# Substitutions in a minibinder against bacterial fucose isomerase

Target, a bacterial fucose isomerase: MLKKINPLITPELMKILMEMGHTDEIVFSDRNFPAVSHAQRLVRYPGVGIQELLRAVLEYFPIDYATDTPAVVMRIPADSDYTGNIQGEYKALLDEFHEKPVQFEQLDRWDFYDRAGRAFAVVATGETARFANLILRKGIVR

Starting binder, 84 residues: GDEGLTPEQRAERARQEIIRTFDRIYAELHEEARTPEGRRAFFRAAIRAAKQALARVKDDPQLRRAVLEAGEEQRQRLFARLDQ

In silico complex, binder last:
């Protein structure tokens, strides 16, 4: 236990966040994402949602300013019956921590899987919302 | 060919092609998939197959949807078998 460290940040997650280099990517996956079959490095948060964990991570994690789309989400199909707004909630949260607006790159399922397989790590959460998977690209500390 | 097939028959053919492809991948790699590294290799092969199938139907929304759905169904089915 350390002063000033958000209690949601485990030693395993902190190690990953510190080891990631500029432009490395991290995935925050929902409970249905095939994280075990996919991740190069895996951290588990089965009882935690992505927004709660993301807020804690963003206290430390610099988002890459070298691209207009440092965040990646799954594209919601035009004919989907999904009525939620999880990705809009992510945008509001990301914009809260950064002075530059964050825009999303949107990928179809299999392209998202491909991108996630190249990520530095996957954080497998208990998130239940549909289309909630998120990839973030690490920037530099200024 | 696709000549003479209804949209539904074309979708069913695309679905069956994905099923056969995923079954072939499973037959070749399921023993290796007992390790984490082999599991990732299995998944990469499945991803590659799904992306190739989607490229062949990119201009047909109905076929594209059929391939997307069948691919995910087969991924879930085969991962359940790997976990047994």
């Amino acid at each position: 236990m350390l002063k000033k460290i958000n209690p949601l940040i485990t030693p395993e997650l902190m190690k990953i966040l510190m080891e990631m280099g500029h432009t490395d990517e991290i995935v925050f996956s929902d409970r249905n994402f095939p994280a075990v079959s996919h991740a190069q490095r895996l951290v588990r948060y089965p009882g935690v949602g992505i927004q709660e964990l993301l807020r804690a991570v963003l206290e430390y994690f610099p988002i890459d300013y070298a691209t207009d789309t440092p965040a990646v989400v799954m594209r919601i199909p035009a004919d989907s019956d999904y009525t939620g707004n999880i990705q809009g909630e992510y945008k509001a949260l990301l914009d809260e921590f950064h002075e530059k607006p964050v825009q999303f790159e949107q990928l179809d399922r299999w392209d998202f899987y491909d991108r996630a397989g190249r990520a530095f790590a996957v954080v497998a959460t208990g998130e239940t919302a549909r289309f909630a998977n998120l990839i973030l690209r690490k920037g530099i500390v200024r | 060919g696709d000549e003479g097939l209804t949209p539904e028959q074309r979708a069913e053919r695309a679905r069956q092609e994905i099923i056969r492809t995923f079954d072939r991948i499973y037959a070749e790699l399921h023993e290796e998939a007992r390790t984490p590294e082999g599991r990732r290799a299995f998944f990469r092969a499945a991803i590659r197959a799904a992306k190739q199938a989607l490229a062949r139907v990119k201009d047909d929304p109905q076929l594209r949807r059929a391939v997307l759905e069948a691919g995910e169904e087969q991924r879930q089915r085969l991962f359940a078998r790997l976990d047994q």

The site on the target comprised a patch running from P34 to A39, a mostly helical stretch from D108 to D114, and the loop residue D79. The helical stretch presented the aromatic side chains W110 and Y113 among charged neighbours. The binder faced this surface with helices 2 and 3, joined by F22 from helix 1. All structures and binding effects described here were computed, not measured.

## Helix 2 and nearby positions

In step 1, the binder substitutions F43N and A46M were predicted to reduce affinity sharply. Binder F43 had rested against target P34, S37, H38 and Y113, while A46 only grazed target W110. The variant could not be placed reliably on the target. Trading a broad aromatic ring for a small amide was a plausible cause, though the two changes were not separated.

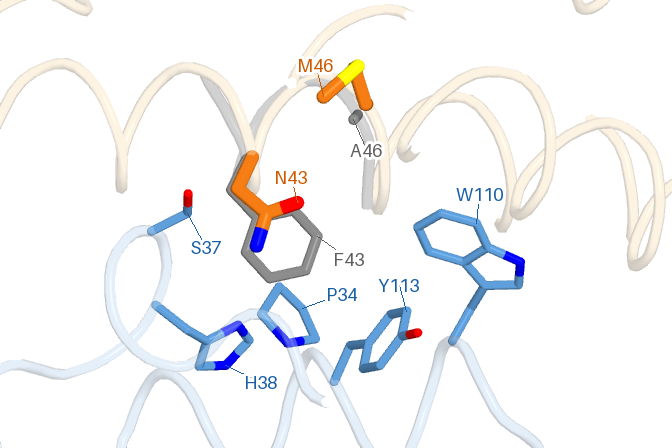
F43N and A46M laid onto the earlier pose near target P34, S37, H38, W110 and Y113, with old side chains gray, new ones orange and target residues blue. In every panel, a dashed line is a polar contact in that particular model; the description keeps to bonds found in a majority of the models.

With R40E and G71M present in step 2, the binder's modelled hold loosened greatly. Binder R40 had lain against target H38 and hydrogen-bonded to the backbone of target A39, and G71 in helix 3 had only brushed target W110. No dependable bound structure emerged. Either the charge reversal or the added bulk in place of glycine could have been responsible.

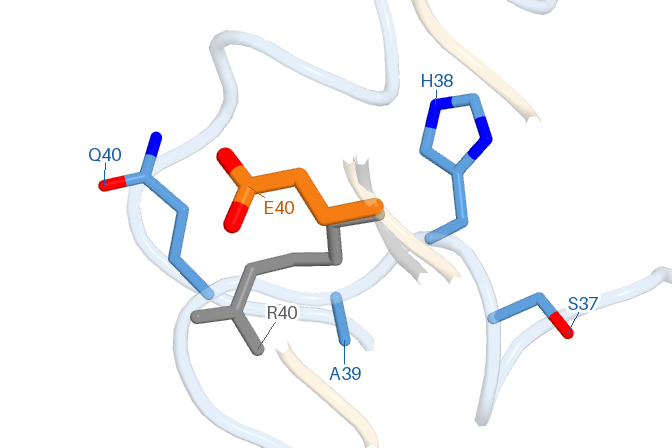
R40E laid onto the earlier pose, beside target S37, H38, A39 and Q40.

With F43E alone in step 3, predicted binding came out much weaker than for the starting design, still the best so far. The binder's position on the target was again uncertain. A carboxylate probably made a poor replacement for a phenyl ring among the target's proline, histidine and tyrosine rings, where it would have to shed water.

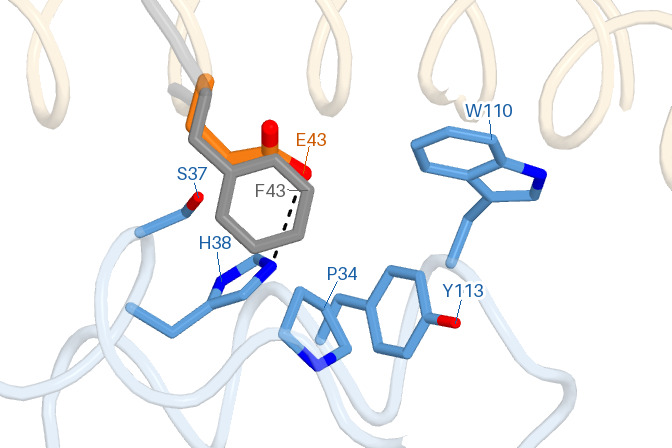
F43E with target P34, S37, H38, W110 and Y113.

The A46L substitution in step 4 greatly enhanced predicted affinity and was carried forward. Like alanine, leucine made only glancing contact with target W110, and binder R40 lost its hydrogen bond to the target A39 backbone, so the contacts did not explain the gain. Leucine may have improved packing within the binder.

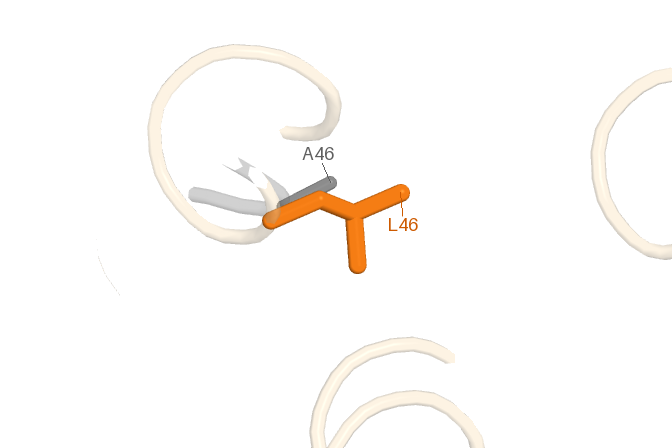
A46L, with no target residue near enough to be drawn.

## The charged rim of target W110

Once L46E and R65S were introduced in step 5, the computed hold on the target loosened markedly. Binder R65 had formed a salt bridge with target D79, whereas serine found no lasting partner. Glutamate at position 46 still only skimmed target W110, and a new hydrogen bond from binder R39 to target S37 did not compensate. Both the lost ion pair and the charge replacing leucine may have contributed.

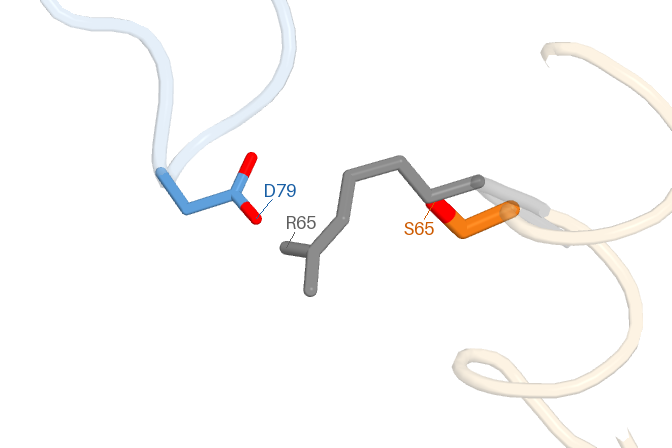
R65S with target D79.

With K51Y in step 6, modelled binding was far weaker than for the best design so far. Binder K51 had formed salt bridges with target D111 and D114, although it also lay near the positive target R118. The tyrosine variant had no well-defined binding mode, suggesting that this acidic spot needed a flexible cation more than a neutral ring.

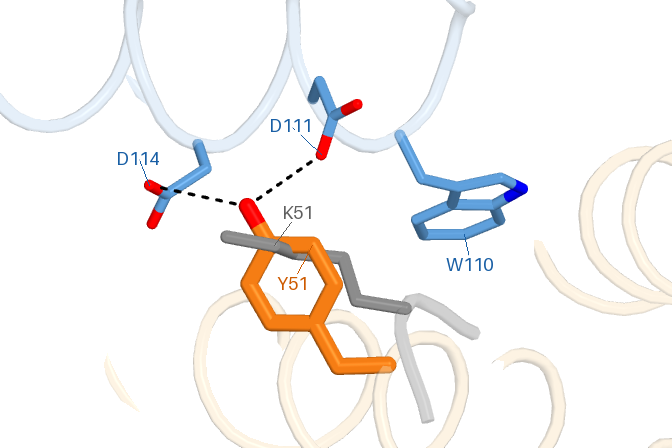
K51Y with target W110, D111 and D114.

In step 7, the E37Q and L68D substitutions were predicted to enhance affinity substantially, and both joined A46L in the best design so far. Binder position 37 made no steady target contact before or after. L68 had scarcely reached target D108 and W110, but D68 nestled against target R109, formed a salt bridge with it, and made hydrogen bonds to W110, including through backbone. Binder R39 also gained a hydrogen bond to target S37, and binder K51 came to lie against W110. The aspartate's polar network was the likelier source of the gain, although it was not tested alone.

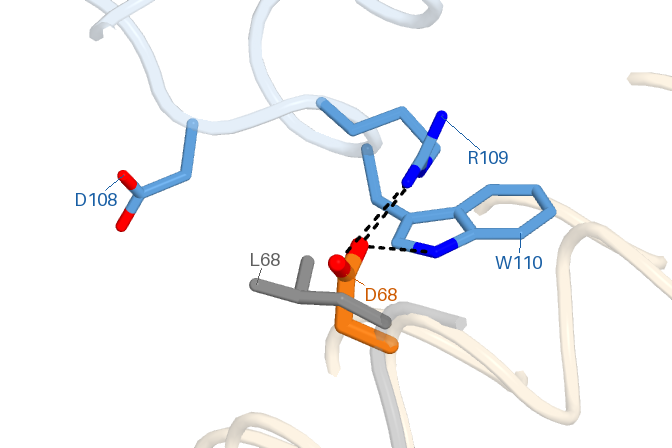
L68D with target D108, R109 and W110.

When I47L and D68E were added in step 8, the predicted grip slackened severely. Leucine at binder position 47 touched target W110, Y113 and D114, as isoleucine had. E68 kept a backbone hydrogen bond with W110 but lost the salt bridge to target R109 and sat near the negative target D108. An extra methylene may have pushed the carboxylate out of position, though the altered branching at 47 could also have mattered.

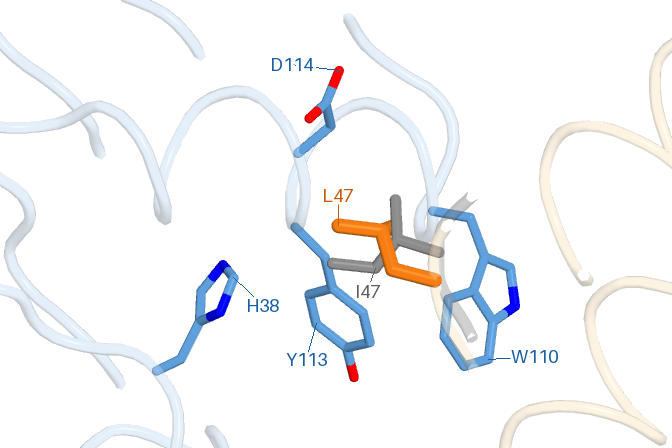
I47L with target H38, W110, Y113 and D114.

With D68E and E72R in step 9, computed binding came out far below that of the best design so far. Binder E68 again lay near target D108, now without any of the aspartate's bonds. Binder E72 had leaned on target R109 and Y113 and hydrogen-bonded to the tyrosine; arginine lost that bond and placed a positive charge beside R109. Repulsion at both positions was a reasonable explanation.

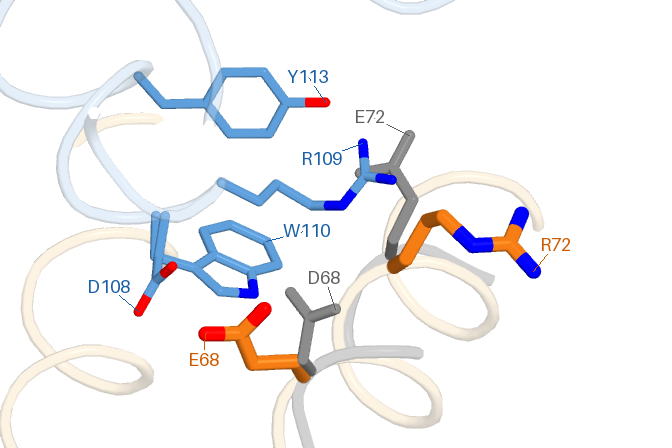
D68E and E72R with target D108, R109, W110 and Y113.

## Around the target W110 and Y113 rings

The F22Q and R75L substitutions in step 10 greatly reduced predicted affinity. Binder F22 had contacted target W110 from helix 1, and binder R75 had lain against target P34 and W110. The variant gave no trustworthy complex, so its contacts were unknown. Both changes may have removed cover from the tryptophan.

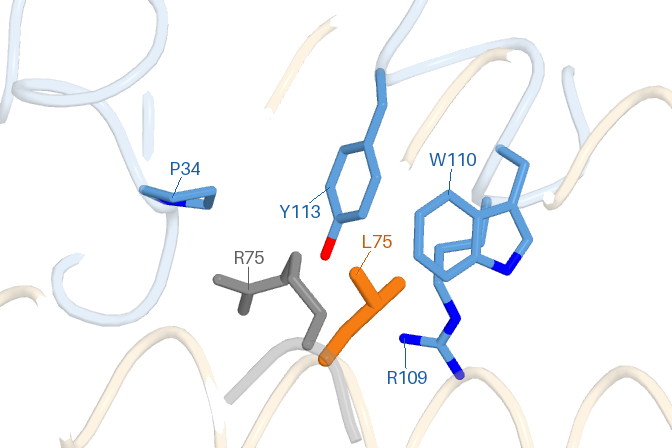
R75L laid onto the earlier pose, near target P34, R109, W110 and Y113.

With A50W and E72V in place in step 11, the binder's hold was expected to loosen drastically. Binder A50 had sat directly against target W110, and binder E72 had supplied the hydrogen bond to target Y113. No reliable bound arrangement was found. Tryptophan probably crowded a space suited to a methyl group, while valine had no polar group to offer the tyrosine.

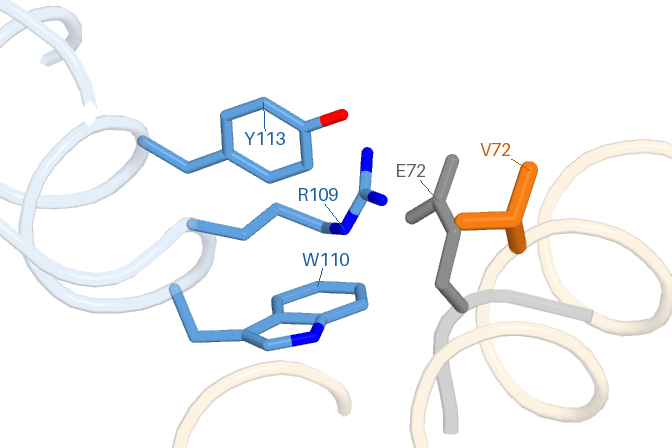
E72V with target R109, W110 and Y113.

With I47M in step 12, predicted binding came out much weaker than for the best design so far. Methionine retained contact with target W110, Y113 and D114 and also reached target H38. However, binder R40 no longer rested on H38, nor binder K51 on D114, and binder D68 lost its backbone hydrogen bond with W110. The longer, more flexible chain seemed to unsettle neighbours that compact isoleucine had accommodated.

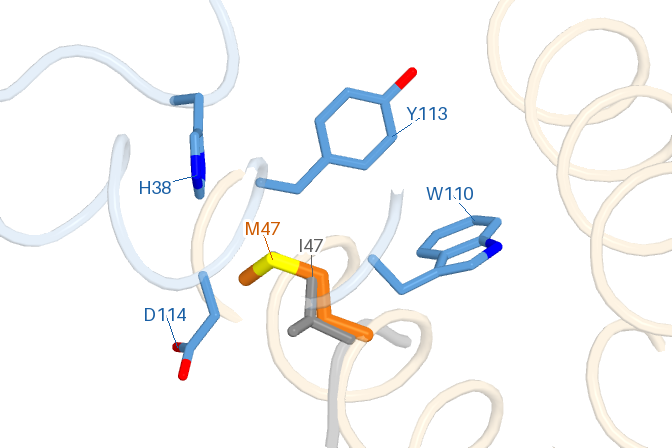
I47M with target H38, W110, Y113 and D114.

In step 13, the R44Q and E72V substitutions reduced modelled affinity. Binder position 44 went from no steady contact to a faint touch on target G117. V72 still met target R109 but lost both packing and hydrogen bonding with target Y113. Binder D68 and R75 also lost contacts with target W110, as did binder F79 with target P34. Removing the glutamate was the more plausible cause, though the pairing left this open.

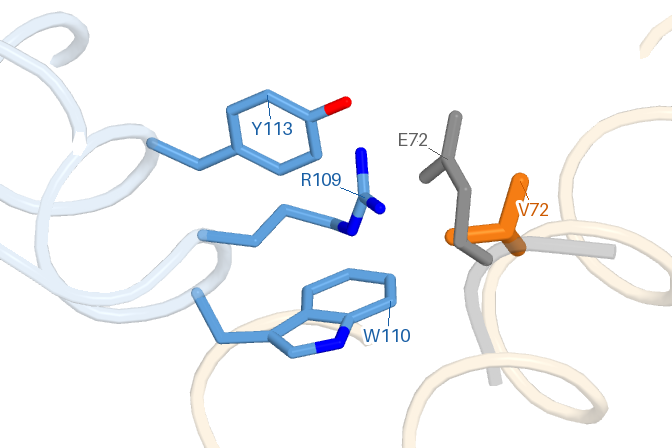
E72V beside target R109, W110 and Y113.

## The target P34 and H38 patch

With R75Y present in step 14, the computed hold loosened. The binder's new tyrosine kept contact with target P34 and W110 and added Y113. Binder E72 gained a salt bridge to target R109, and binder Q76 a hydrogen bond to the target N32 backbone. In exchange, binder R40, F43 and K51 lost their packing against target H38, P34 and D114, respectively. The rigid ring may have favoured helix 3 at the expense of helix 2.

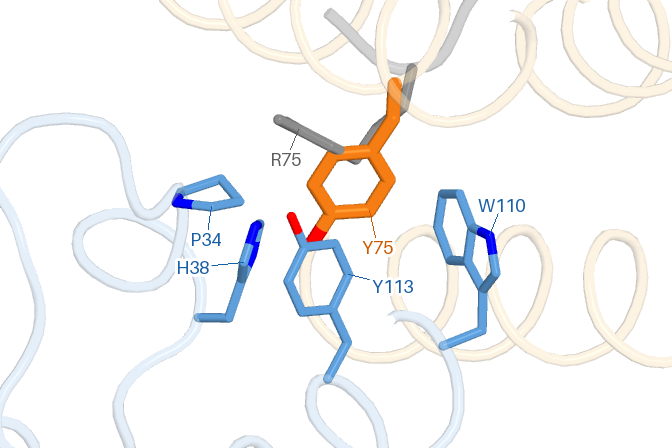
R75Y with target P34, H38, W110 and Y113.

With F43D in step 15, predicted binding came out weaker than for the best design so far. Aspartate touched and hydrogen-bonded to target H38 but gave up the ring's contacts with target P34 and Y113. Binder R39 and R40 made new contacts with H38, while binder F79 slipped off P34. The added polar bonds apparently could not replace the lost nonpolar surface.

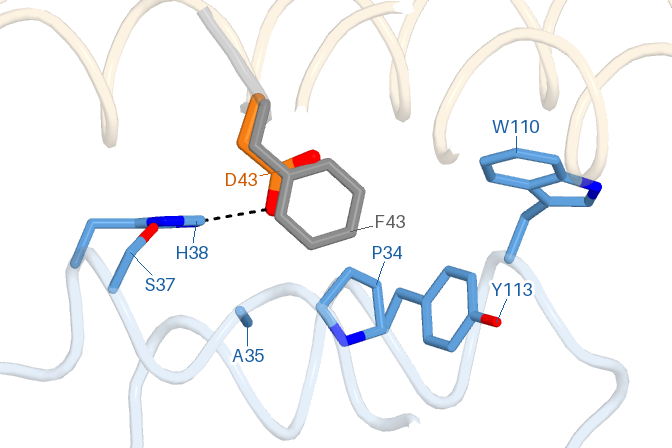
F43D with target P34, A35, S37, H38, W110 and Y113.

The F43Y substitution in step 16 was predicted to reduce affinity. Tyrosine preserved the contacts with target P34, H38 and Y113, reached target S37 and hydrogen-bonded to H38, but binder R40 lost its packing against that histidine. The contacts did not clearly account for the decline; the hydroxyl may have cost more to accommodate than its bond returned.

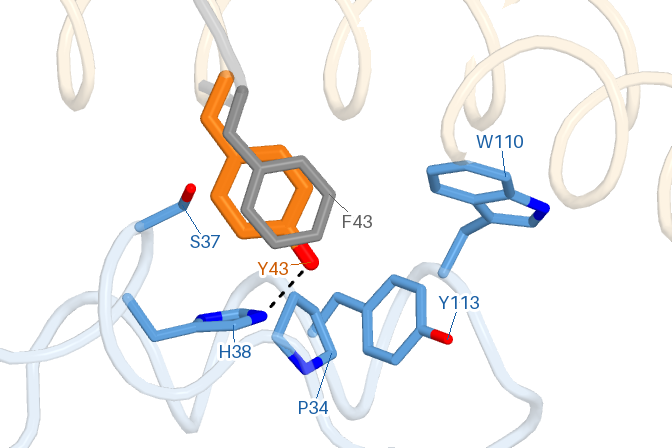
F43Y with target P34, S37, H38, W110 and Y113.

## The whole interface

The best design overall came from step 7. It carried E37Q, A46L and L68D, had a confidently modelled interface, and was predicted to bind far better than the starting design.

Final binder: GDEGLTPEQRAERARQEIIRTFDRIYAELHEEARTPQGRRAFFRALIRAAKQALARVKDDPQLRRAVDEAGEEQRQRLFARLDQ

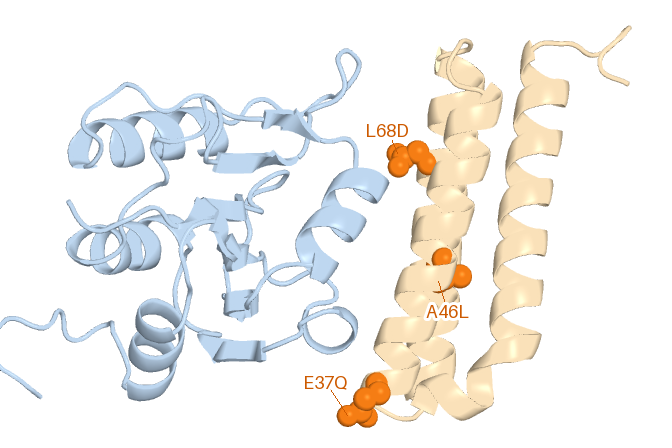
The final complex, with the target pale blue, the binder pale orange and side chains that differ from the start as orange spheres.

The predictions favoured a binder that surrounded target W110 with nonpolar surface from F22, I47, A50 and L54, helped by the long chains of K51 and R75. They preferred phenylalanine at binder position 43, against target P34, H38 and Y113, along with isoleucine at 47 and leucine at the peripheral position 46. Around this core they favoured complementary charge: binder K51 facing target D111 and D114, binder R64 and R65 facing target D108 and D79, a short aspartate at 68 for target R109 and W110, and glutamate at 72 for target R109 and Y113.

The predictions argued against polar or charged replacements at binder position 43, methionine at 47, and tyrosine at 51 or 75. On the less certain evidence of paired substitutions, they also disfavoured bulk at 50, a longer acid at 68, and removing or reversing the charge at 72. New contacts were not enough to improve predicted binding when they came at the cost of established packing.